Mutating a minibinder against an F5/8 type C domain

The target is the F5/8 type C domain of mouse EGF-like repeat and discoidin I-like domain-containing protein 3.

Target sequence: CSEPLGMKSGHIQDYQITASSVFRTLNMDMFTWEPRKARLDKQGKVNAWTSGHNDQSQWLQVDLLVPTKVTGIITQGAKDFGHVQFVGSYKLAYSNDGEHWMVHQDEKQRKDKVFQGNFDNDTHRKNVIDPPIYARFIRILPWSWYGRITLRSELLGC

Starting binder sequence: GILAEFLRKFRAVLAWAFDDPARQARLQREFERFARVELRRGNYDGLSEAQRQKLFERLVKKFLKENGLYDELVQ

Modelled complex:
């Protein structure tokens, strides 16, 4: 199965989407790149989540409210006043309690799976999650990026 | 002063928000007139940097709303 789980449509509500940190353009509250904006194809000047810090400890989290079969992910970057920003690669973590986290593994290599992400500010990049994740909470863990850590996304599953 | 600080900061907001220099120049002039009026309505001597920043954001928000630009920038 590979149905959109609801980032774009709004079925996944704002309160379900959180992040490690949040960037404010020009240090202004009204230009806050909040996690609730990390939705595939979101439009506007401030239309994605951007982390407050550029390091590998950042995350965007989706609480699916119940354990869900997650079979894929689509990511997108964004622009901050013409400045192209995107996540170039990332790992996925998952949890059923929000406290204890597992990182999705590449089964053949027995290593954390590093997914290739985006190469520009707007093109969709789809990745298949194999084997599927069965979990309530998903975290996207940026591994490499251009400009700033910036994401719009959709989760796929059933 | 506080007005000069706010005009400098607003110029940065316009450069971020709009590509058209003529539009930026018009909005900068309109903001200056707006800010002069607003800043006369109170005593802002002695505000900390943090307090001036909050005041600036409040004025920018009000200006953008009155000019129908807020939704274009903050959606």
């Amino acid at each position: 199965c590979s149905e959109p789980l609801g980032m774009k449509s709004g079925h996944i509500q704002d309160y379900q989407i959180t992040a490690s940190s949040v960037f404010r353009t020009l240090n202004m509250d009204m230009f806050t790149w909040e996690p609730r904006k990390a939705r595939l194809d979101k439009q506007g000047k401030v239309n994605a989540w951007t982390s407050g810090h550029n390091d590998q400890s950042q995350w965007l989290q989706v609480d699916l409210l119940v354990p869900t079969k997650v079979t894929g992910i689509i990511t997108q970057g964004a622009k901050d006043f013409g400045h192209v920003q995107f996540v170039g690669s990332y790992k996925l973590a998952y949890s059923n309690d929000g406290e204890h986290w597992m990182v999705h593994q590449d089964e053949k290599q027995r290593k954390d799976k590093v997914f290739q992400g985006n190469f520009d500010n707007d093109t969709h990049r789809k990745n298949v999650i194999d084997p599927p994740i069965y979990a309530r909470f998903i975290r996207i863990l940026p591994w490499s990026w251009y400009g700033r850590i910036t994401l719009r996304s959709e989760l796929l599953g059933c | 002063g506080i007005l000069a600080e706010f005009l400098r900061k607003f110029r940065a907001v316009l450069a971020w928000a709009f590509d058209d220099p003529a539009r930026q120049a018009r909005l900068q002039r309109e903001f200056e007139r707006f800010a002069r009026v607003e800043l006369r309505r109170g005593n802002y001597d002695g505000l900390s940097e943090a307090q001036r920043q909050k005041l600036f954001e409040r004025l920018v928000k009000k200006f953008l709303k009155e000019n129908g630009l807020y939704d274009e920038l903050v959606q």

Every structure and change in binding described here is computed, not measured.

The first candidate puts lysine in place of Tyr70 in the starting binder, our initial reference. This is predicted to reduce affinity. Tyr70, on helix 4, rests against target Met30, and a charged lysine is probably a poorer partner for methionine, though the mutant cannot be placed reliably.

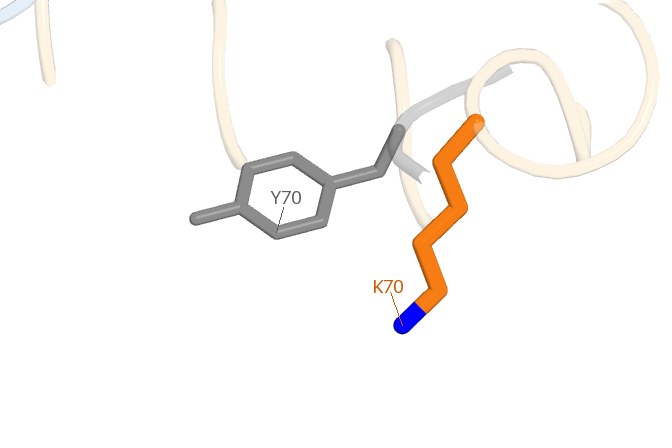
Lysine in place of Tyr70, with the old side chain gray and the new orange; target residues, otherwise blue, are too distant to appear. These views use one predicted model apiece and draw its polar contacts as dashes; the discussion ignores those that don't recur across predictions.

The next candidate has histidine in place of both Ala12 and Lys54, and aspartate in place of Gln75. The binder is expected to lose affinity. In the reference, Ala12 grazes target Leu26, Gln75 grazes target Lys42 and Val46, and Lys54 has no lasting partner. These light contacts do not explain the loss, and the new pose is uncertain.

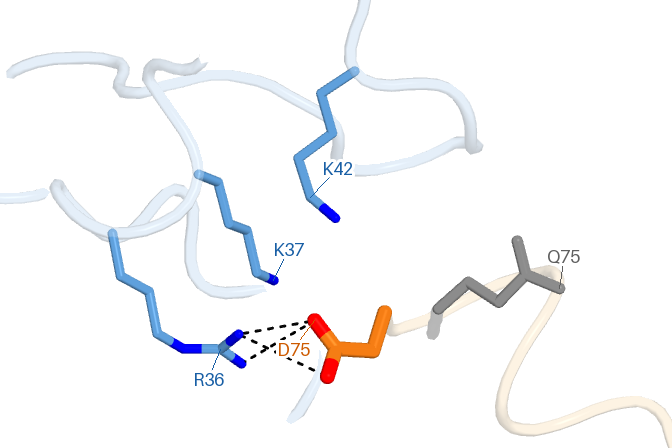
Aspartate in place of Gln75, with target Arg36, Lys37 and Lys42.

With arginine in place of both Ala4 and Ala50, and isoleucine in place of Leu73, modelled binding is about as strong as in the reference. Neither arginine engages the target. Ile73 settles against target Phe31, which leucine only brushed, but binder Val60 leaves target Met28. Gains and losses may cancel, and the reference stays.

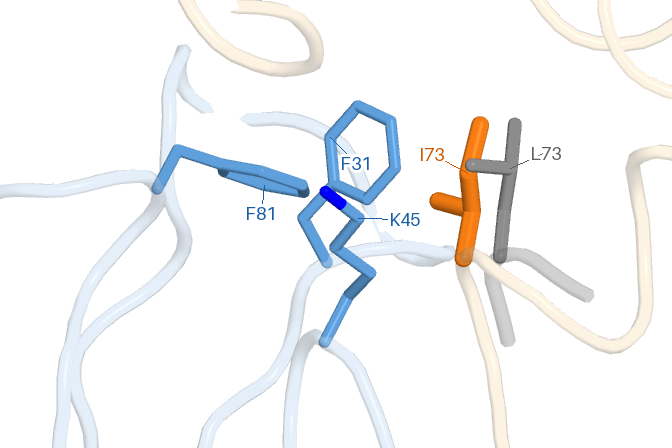
Isoleucine in place of Leu73, with target Phe31, Lys45 and Phe81.

Glycine in place of Asp19, alanine in place of Glu49 and isoleucine in place of Leu73 are together predicted to be affinity-neutral. None of the original residues grips the target, which may explain the tolerance, although no dependable pose emerges. The mutations are not kept.

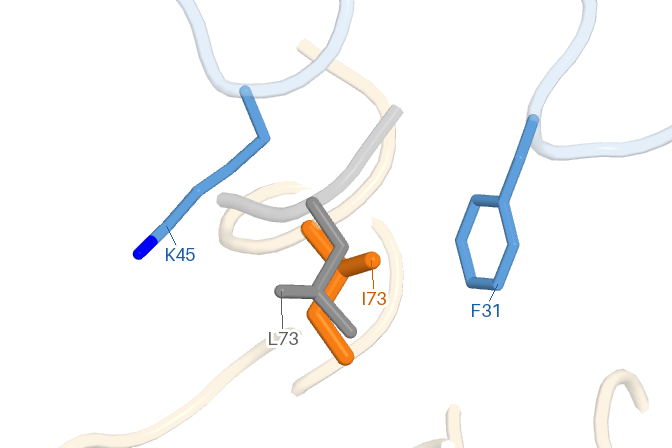
Isoleucine in place of Leu73, with target Phe31 and Lys45.

With phenylalanine in place of Trp16, the binder is expected to gain affinity. This helix 1 position still lies among target Thr25, Phe31, Lys45, Val46 and Phe81, but gives up target Leu26 and a hydrogen bond to target Asp80. Meanwhile, binder Asp19 forms a salt bridge with target Lys45, and binder Leu64 reaches target Met30. The smaller ring may let the whole binder seat better. This candidate becomes the reference.

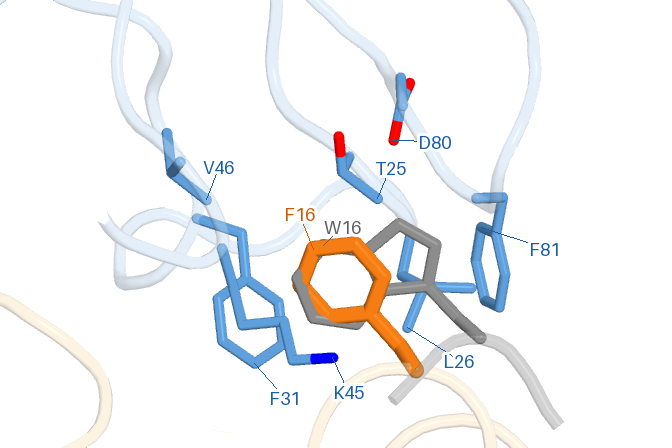
Phenylalanine in place of Trp16, with target Thr25, Phe31, Lys45, Val46, Asp80 and Phe81.

With isoleucine in place of both Val13 and Val60, and aspartate in place of Ala17, predicted binding is far weaker. In the reference, Val13 meets target Met28 and Phe31, and Val60 meets target Met28 and Met30. Extra bulk could crowd this patch, or the new charge could be poorly accommodated. Without a reliable pose, the cause remains open.

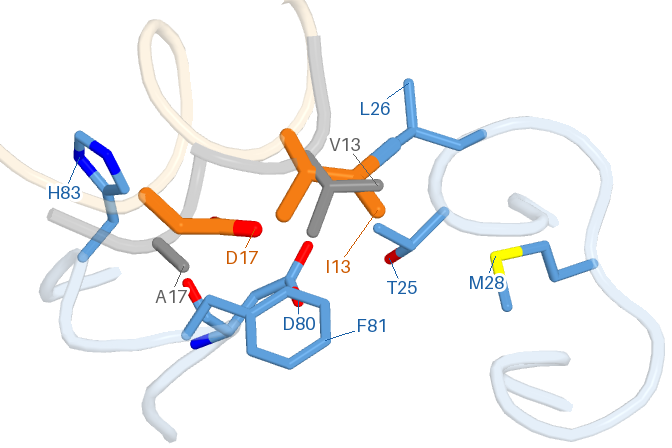
Isoleucine in place of Val13 and aspartate in place of Ala17, with target Leu26, Met28, Asp80 and Phe81.

Tyrosine in place of Phe16, aspartate in place of Glu57 and valine in place of Leu64 make a change computed to be affinity-neutral. Tyr16 keeps the aromatic packing and hydrogen-bonds to target Asp80 and Lys45. On helix 3, however, the shorter Asp57 loses target Met28, and Val64 only skims target Met30. Lost packing may offset the new bonds, and the reference stands.

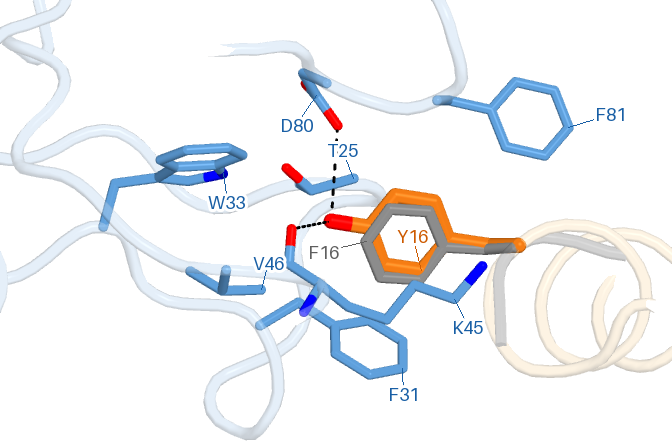
Tyrosine in place of Phe16, with target Phe31, Lys45, Asp80 and Phe81.

Given glutamate in place of Ala12, tryptophan in place of Phe16 and glycine in place of Asp19, the binder shows a predicted loss in affinity. Glu12 stays peripheral. Tryptophan regains its hydrogen bond to target Asp80, but glycine cannot keep the salt bridge to target Lys45, and binder Leu64 and Tyr70 come off target Met30. The recovered bond apparently does not compensate.

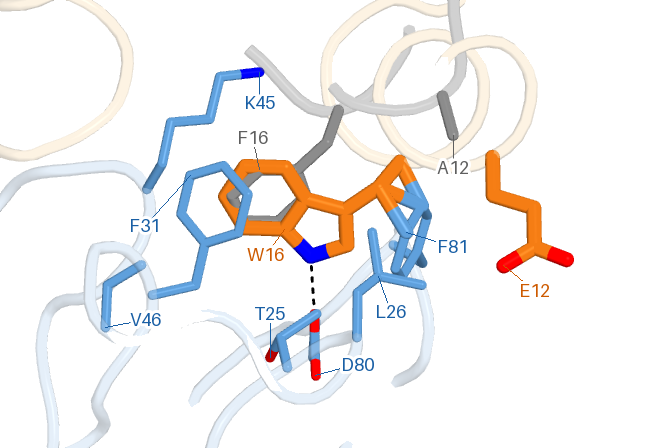
Tryptophan in place of Phe16 and glutamate in place of Ala12, with target Leu26, Lys45, Asp80 and Phe81.

With phenylalanine in place of Val13, tryptophan in place of Phe16 and serine in place of Val74, modelled binding is far weaker. Helix 1 gains bulk where it faces target Phe31, while a nonpolar partner of target Met30 turns polar. Either could hurt, but the pose is too uncertain to tell.

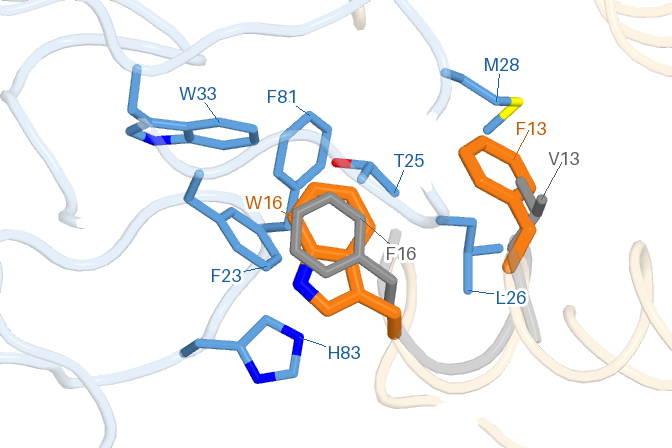
Tryptophan in place of Phe16 and phenylalanine in place of Val13, with target Thr25, Leu26, Met28 and Phe81.

Asparagine in place of Glu57, phenylalanine in place of Leu64 and valine in place of Leu73 are together predicted to enhance affinity. Asn57 stays against target Met28 and, while losing a hydrogen bond, removes a negative charge beside target Asp29. Phe64 offers target Met30 an aromatic face, and Val73 picks up target Phe31. Less repulsion and better packing plausibly combine, though no mutation is isolated. All three enter the reference.

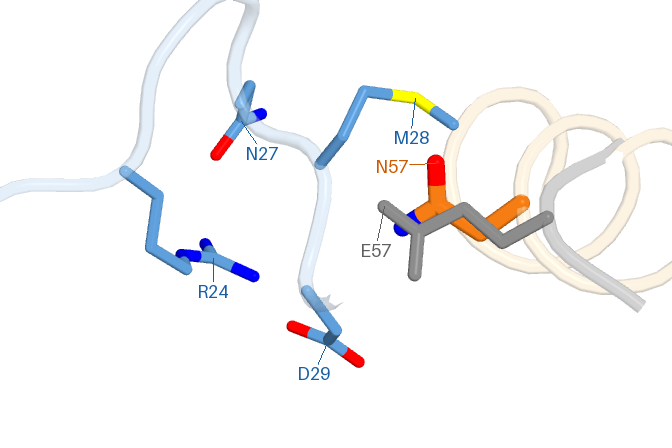
Asparagine in place of Glu57, with target Arg24, Asn27, Met28 and Asp29.

With glutamate in place of Gln53, on helix 3, computed binding is about as strong as before. Glutamine leans on target Asn27 and hydrogen-bonds to its backbone, whereas glutamate only brushes that residue and target Arg24. A new hydrogen bond from binder Asn57 to the backbone of target Asp29 may make up the difference. The reference keeps Gln53.

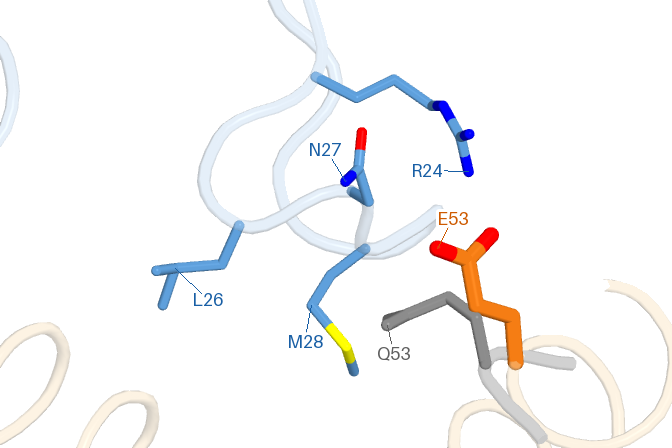
Glutamate in place of Gln53, with target Arg24, Leu26, Asn27 and Met28.

Lysine in place of Phe16, phenylalanine in place of Val74 and aspartate in place of Gln75 are predicted to reduce affinity sharply. Lys16 forms a salt bridge with target Asp80 but abandons target Thr25, Lys45 and Val46. Phe74 adds contact with target Phe31, yet binder Phe64 leaves target Met30, and Asp75 loses a backbone hydrogen bond to target Lys45. A charge pair seems a poor trade for the lost packing.

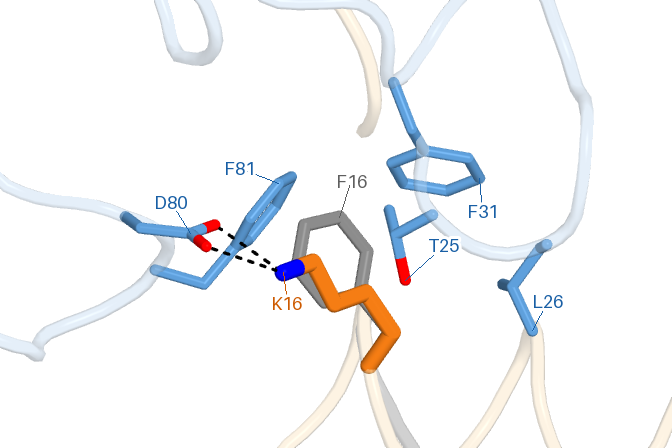
Lysine in place of Phe16, with target Phe31, Asp80 and Phe81.

With tryptophan in place of Phe16, aspartate in place of Asn57 and leucine in place of Phe64, the binder is expected to suffer a large loss in affinity. Trp16 bonds to target Asp80 but loses target Thr25. Asp57 brings negative charge back beside target Asp29 and leaves target Met28, while Leu64 hardly reaches target Met30. Each may contribute.

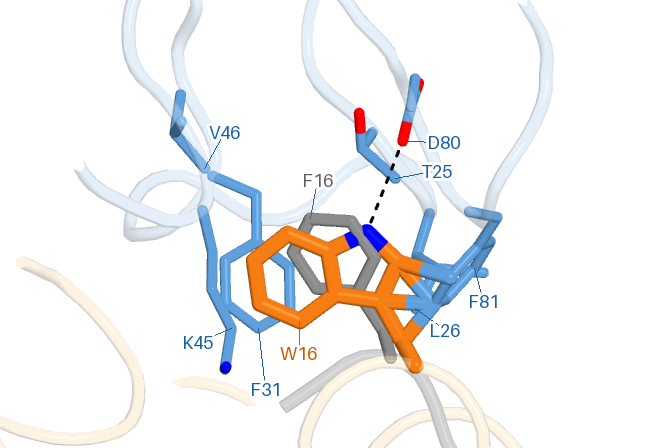
Tryptophan in place of Phe16, with target Thr25, Phe31, Asp80 and Phe81.

With methionine in place of Val13, glutamate in place of Ala17 and phenylalanine in place of Val74, predicted binding is far weaker. All three enlarge small residues that face target Phe31, Lys45 and Met30, respectively. Crowding is a reasonable guess, but there is no trustworthy pose to confirm it.

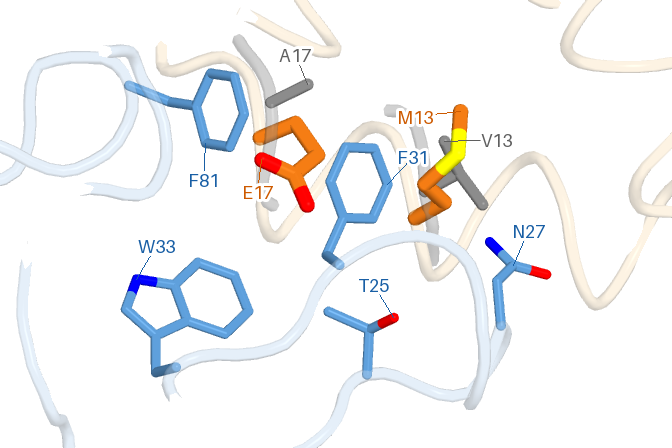
Methionine in place of Val13 and glutamate in place of Ala17, with target Thr25, Phe31 and Phe81.

Tryptophan in place of Phe16, arginine in place of Ala50 and isoleucine in place of Val73 are computed to be strongly affinity-reducing. Ala50 has no stable target contact, but Phe16 and Val73 both touch target Phe31, so enlarging both might spoil the fit. The mutant's placement is unresolved.

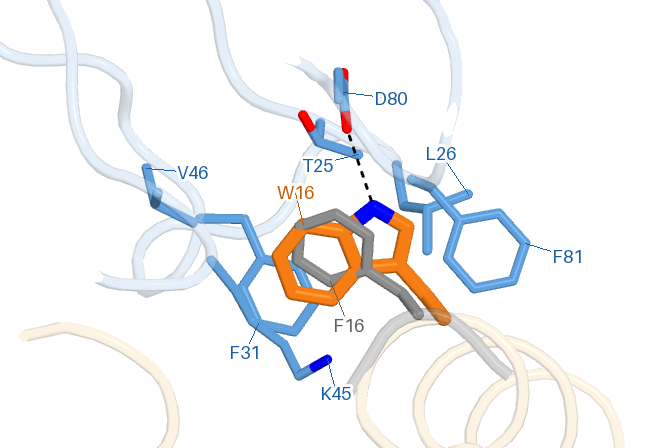
Tryptophan in place of Phe16, with target Phe31, Lys45, Val46 and Phe81.

Given phenylalanine in place of Gln28, arginine in place of Ala50 and glutamate in place of Gln53, the binder shows a predicted gain in affinity. Glu53 now forms a salt bridge with target Arg24, and binder Asn57 hydrogen-bonds to the backbone of target Asp29. Binder Phe28, on helix 2, and Arg50 make no lasting target contact. Since Glu53 alone is neutral, its companions may help indirectly, though the contacts do not show how. This candidate becomes the reference.

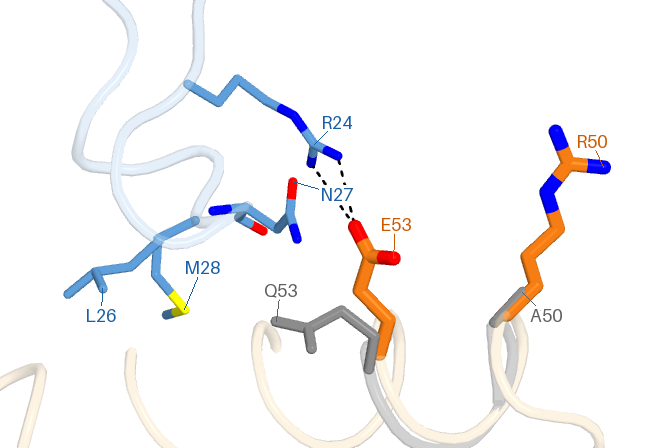
Glutamate in place of Gln53 and arginine in place of Ala50, with target Arg24 and Asn27.

With glutamate in place of Ala17, valine in place of Asn57 and tyrosine in place of Phe64, modelled binding is far weaker. Valine's side chain cannot reproduce the hydrogen bonds from Asn57 to the backbone of target Asn27 and Asp29. The pose is uncertain, however, and the added charge or the new hydroxyl could also matter.

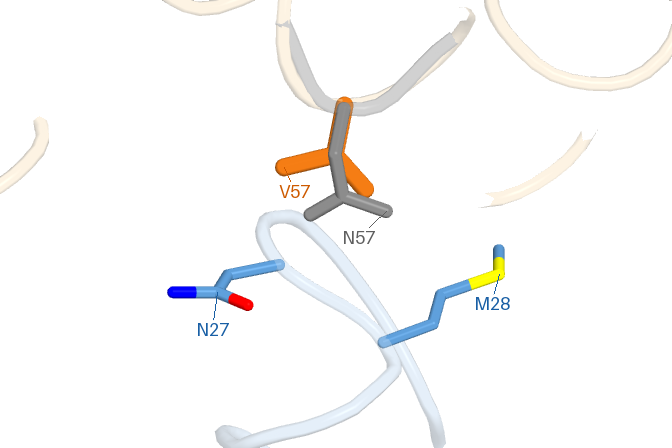
Valine in place of Asn57, with target Asn27 and Met28.

The best design overall carries Phe16, Phe28, Arg50, Glu53, Asn57, Phe64 and Val73. It is predicted to bind far better than the start, with a confidently modelled interface.

Final binder sequence: GILAEFLRKFRAVLAFAFDDPARQARLFREFERFARVELRRGNYDGLSERQREKLFNRLVKKFFKENGLYDEVVQ

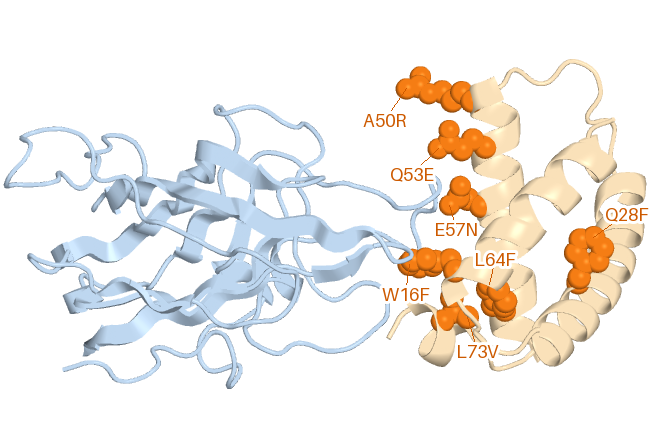
The final complex, with the target pale blue, the binder pale orange and side chains that differ from the start as orange spheres.

For this target, the predictions favor a closely fitted nonpolar surface. Binder position 16 wants an aromatic ring among target Thr25, Phe31, Lys45, Val46 and Phe81, with phenylalanine preferred over tryptophan and tyrosine tolerated in one combination. Target Met28, Met30 and Phe31 are covered by the binder's compact valines at 13, 60, 73 and 74 and its rings at Phe56, Phe64 and Tyr70. Around this core, the favored design pairs binder Asp19 with target Lys45 and binder Glu53 with target Arg24, and offers neutral Asn57 to the backbone of the target's loop.

The predictions disfavor lysine at binder position 70. On the less direct evidence of combined mutations, they also argue against lysine at 16, acids at 17 or 57, larger side chains at 13, and serine or phenylalanine at 74. A polar bond to target Asp80 does not appear worth sacrificing the fit of the core.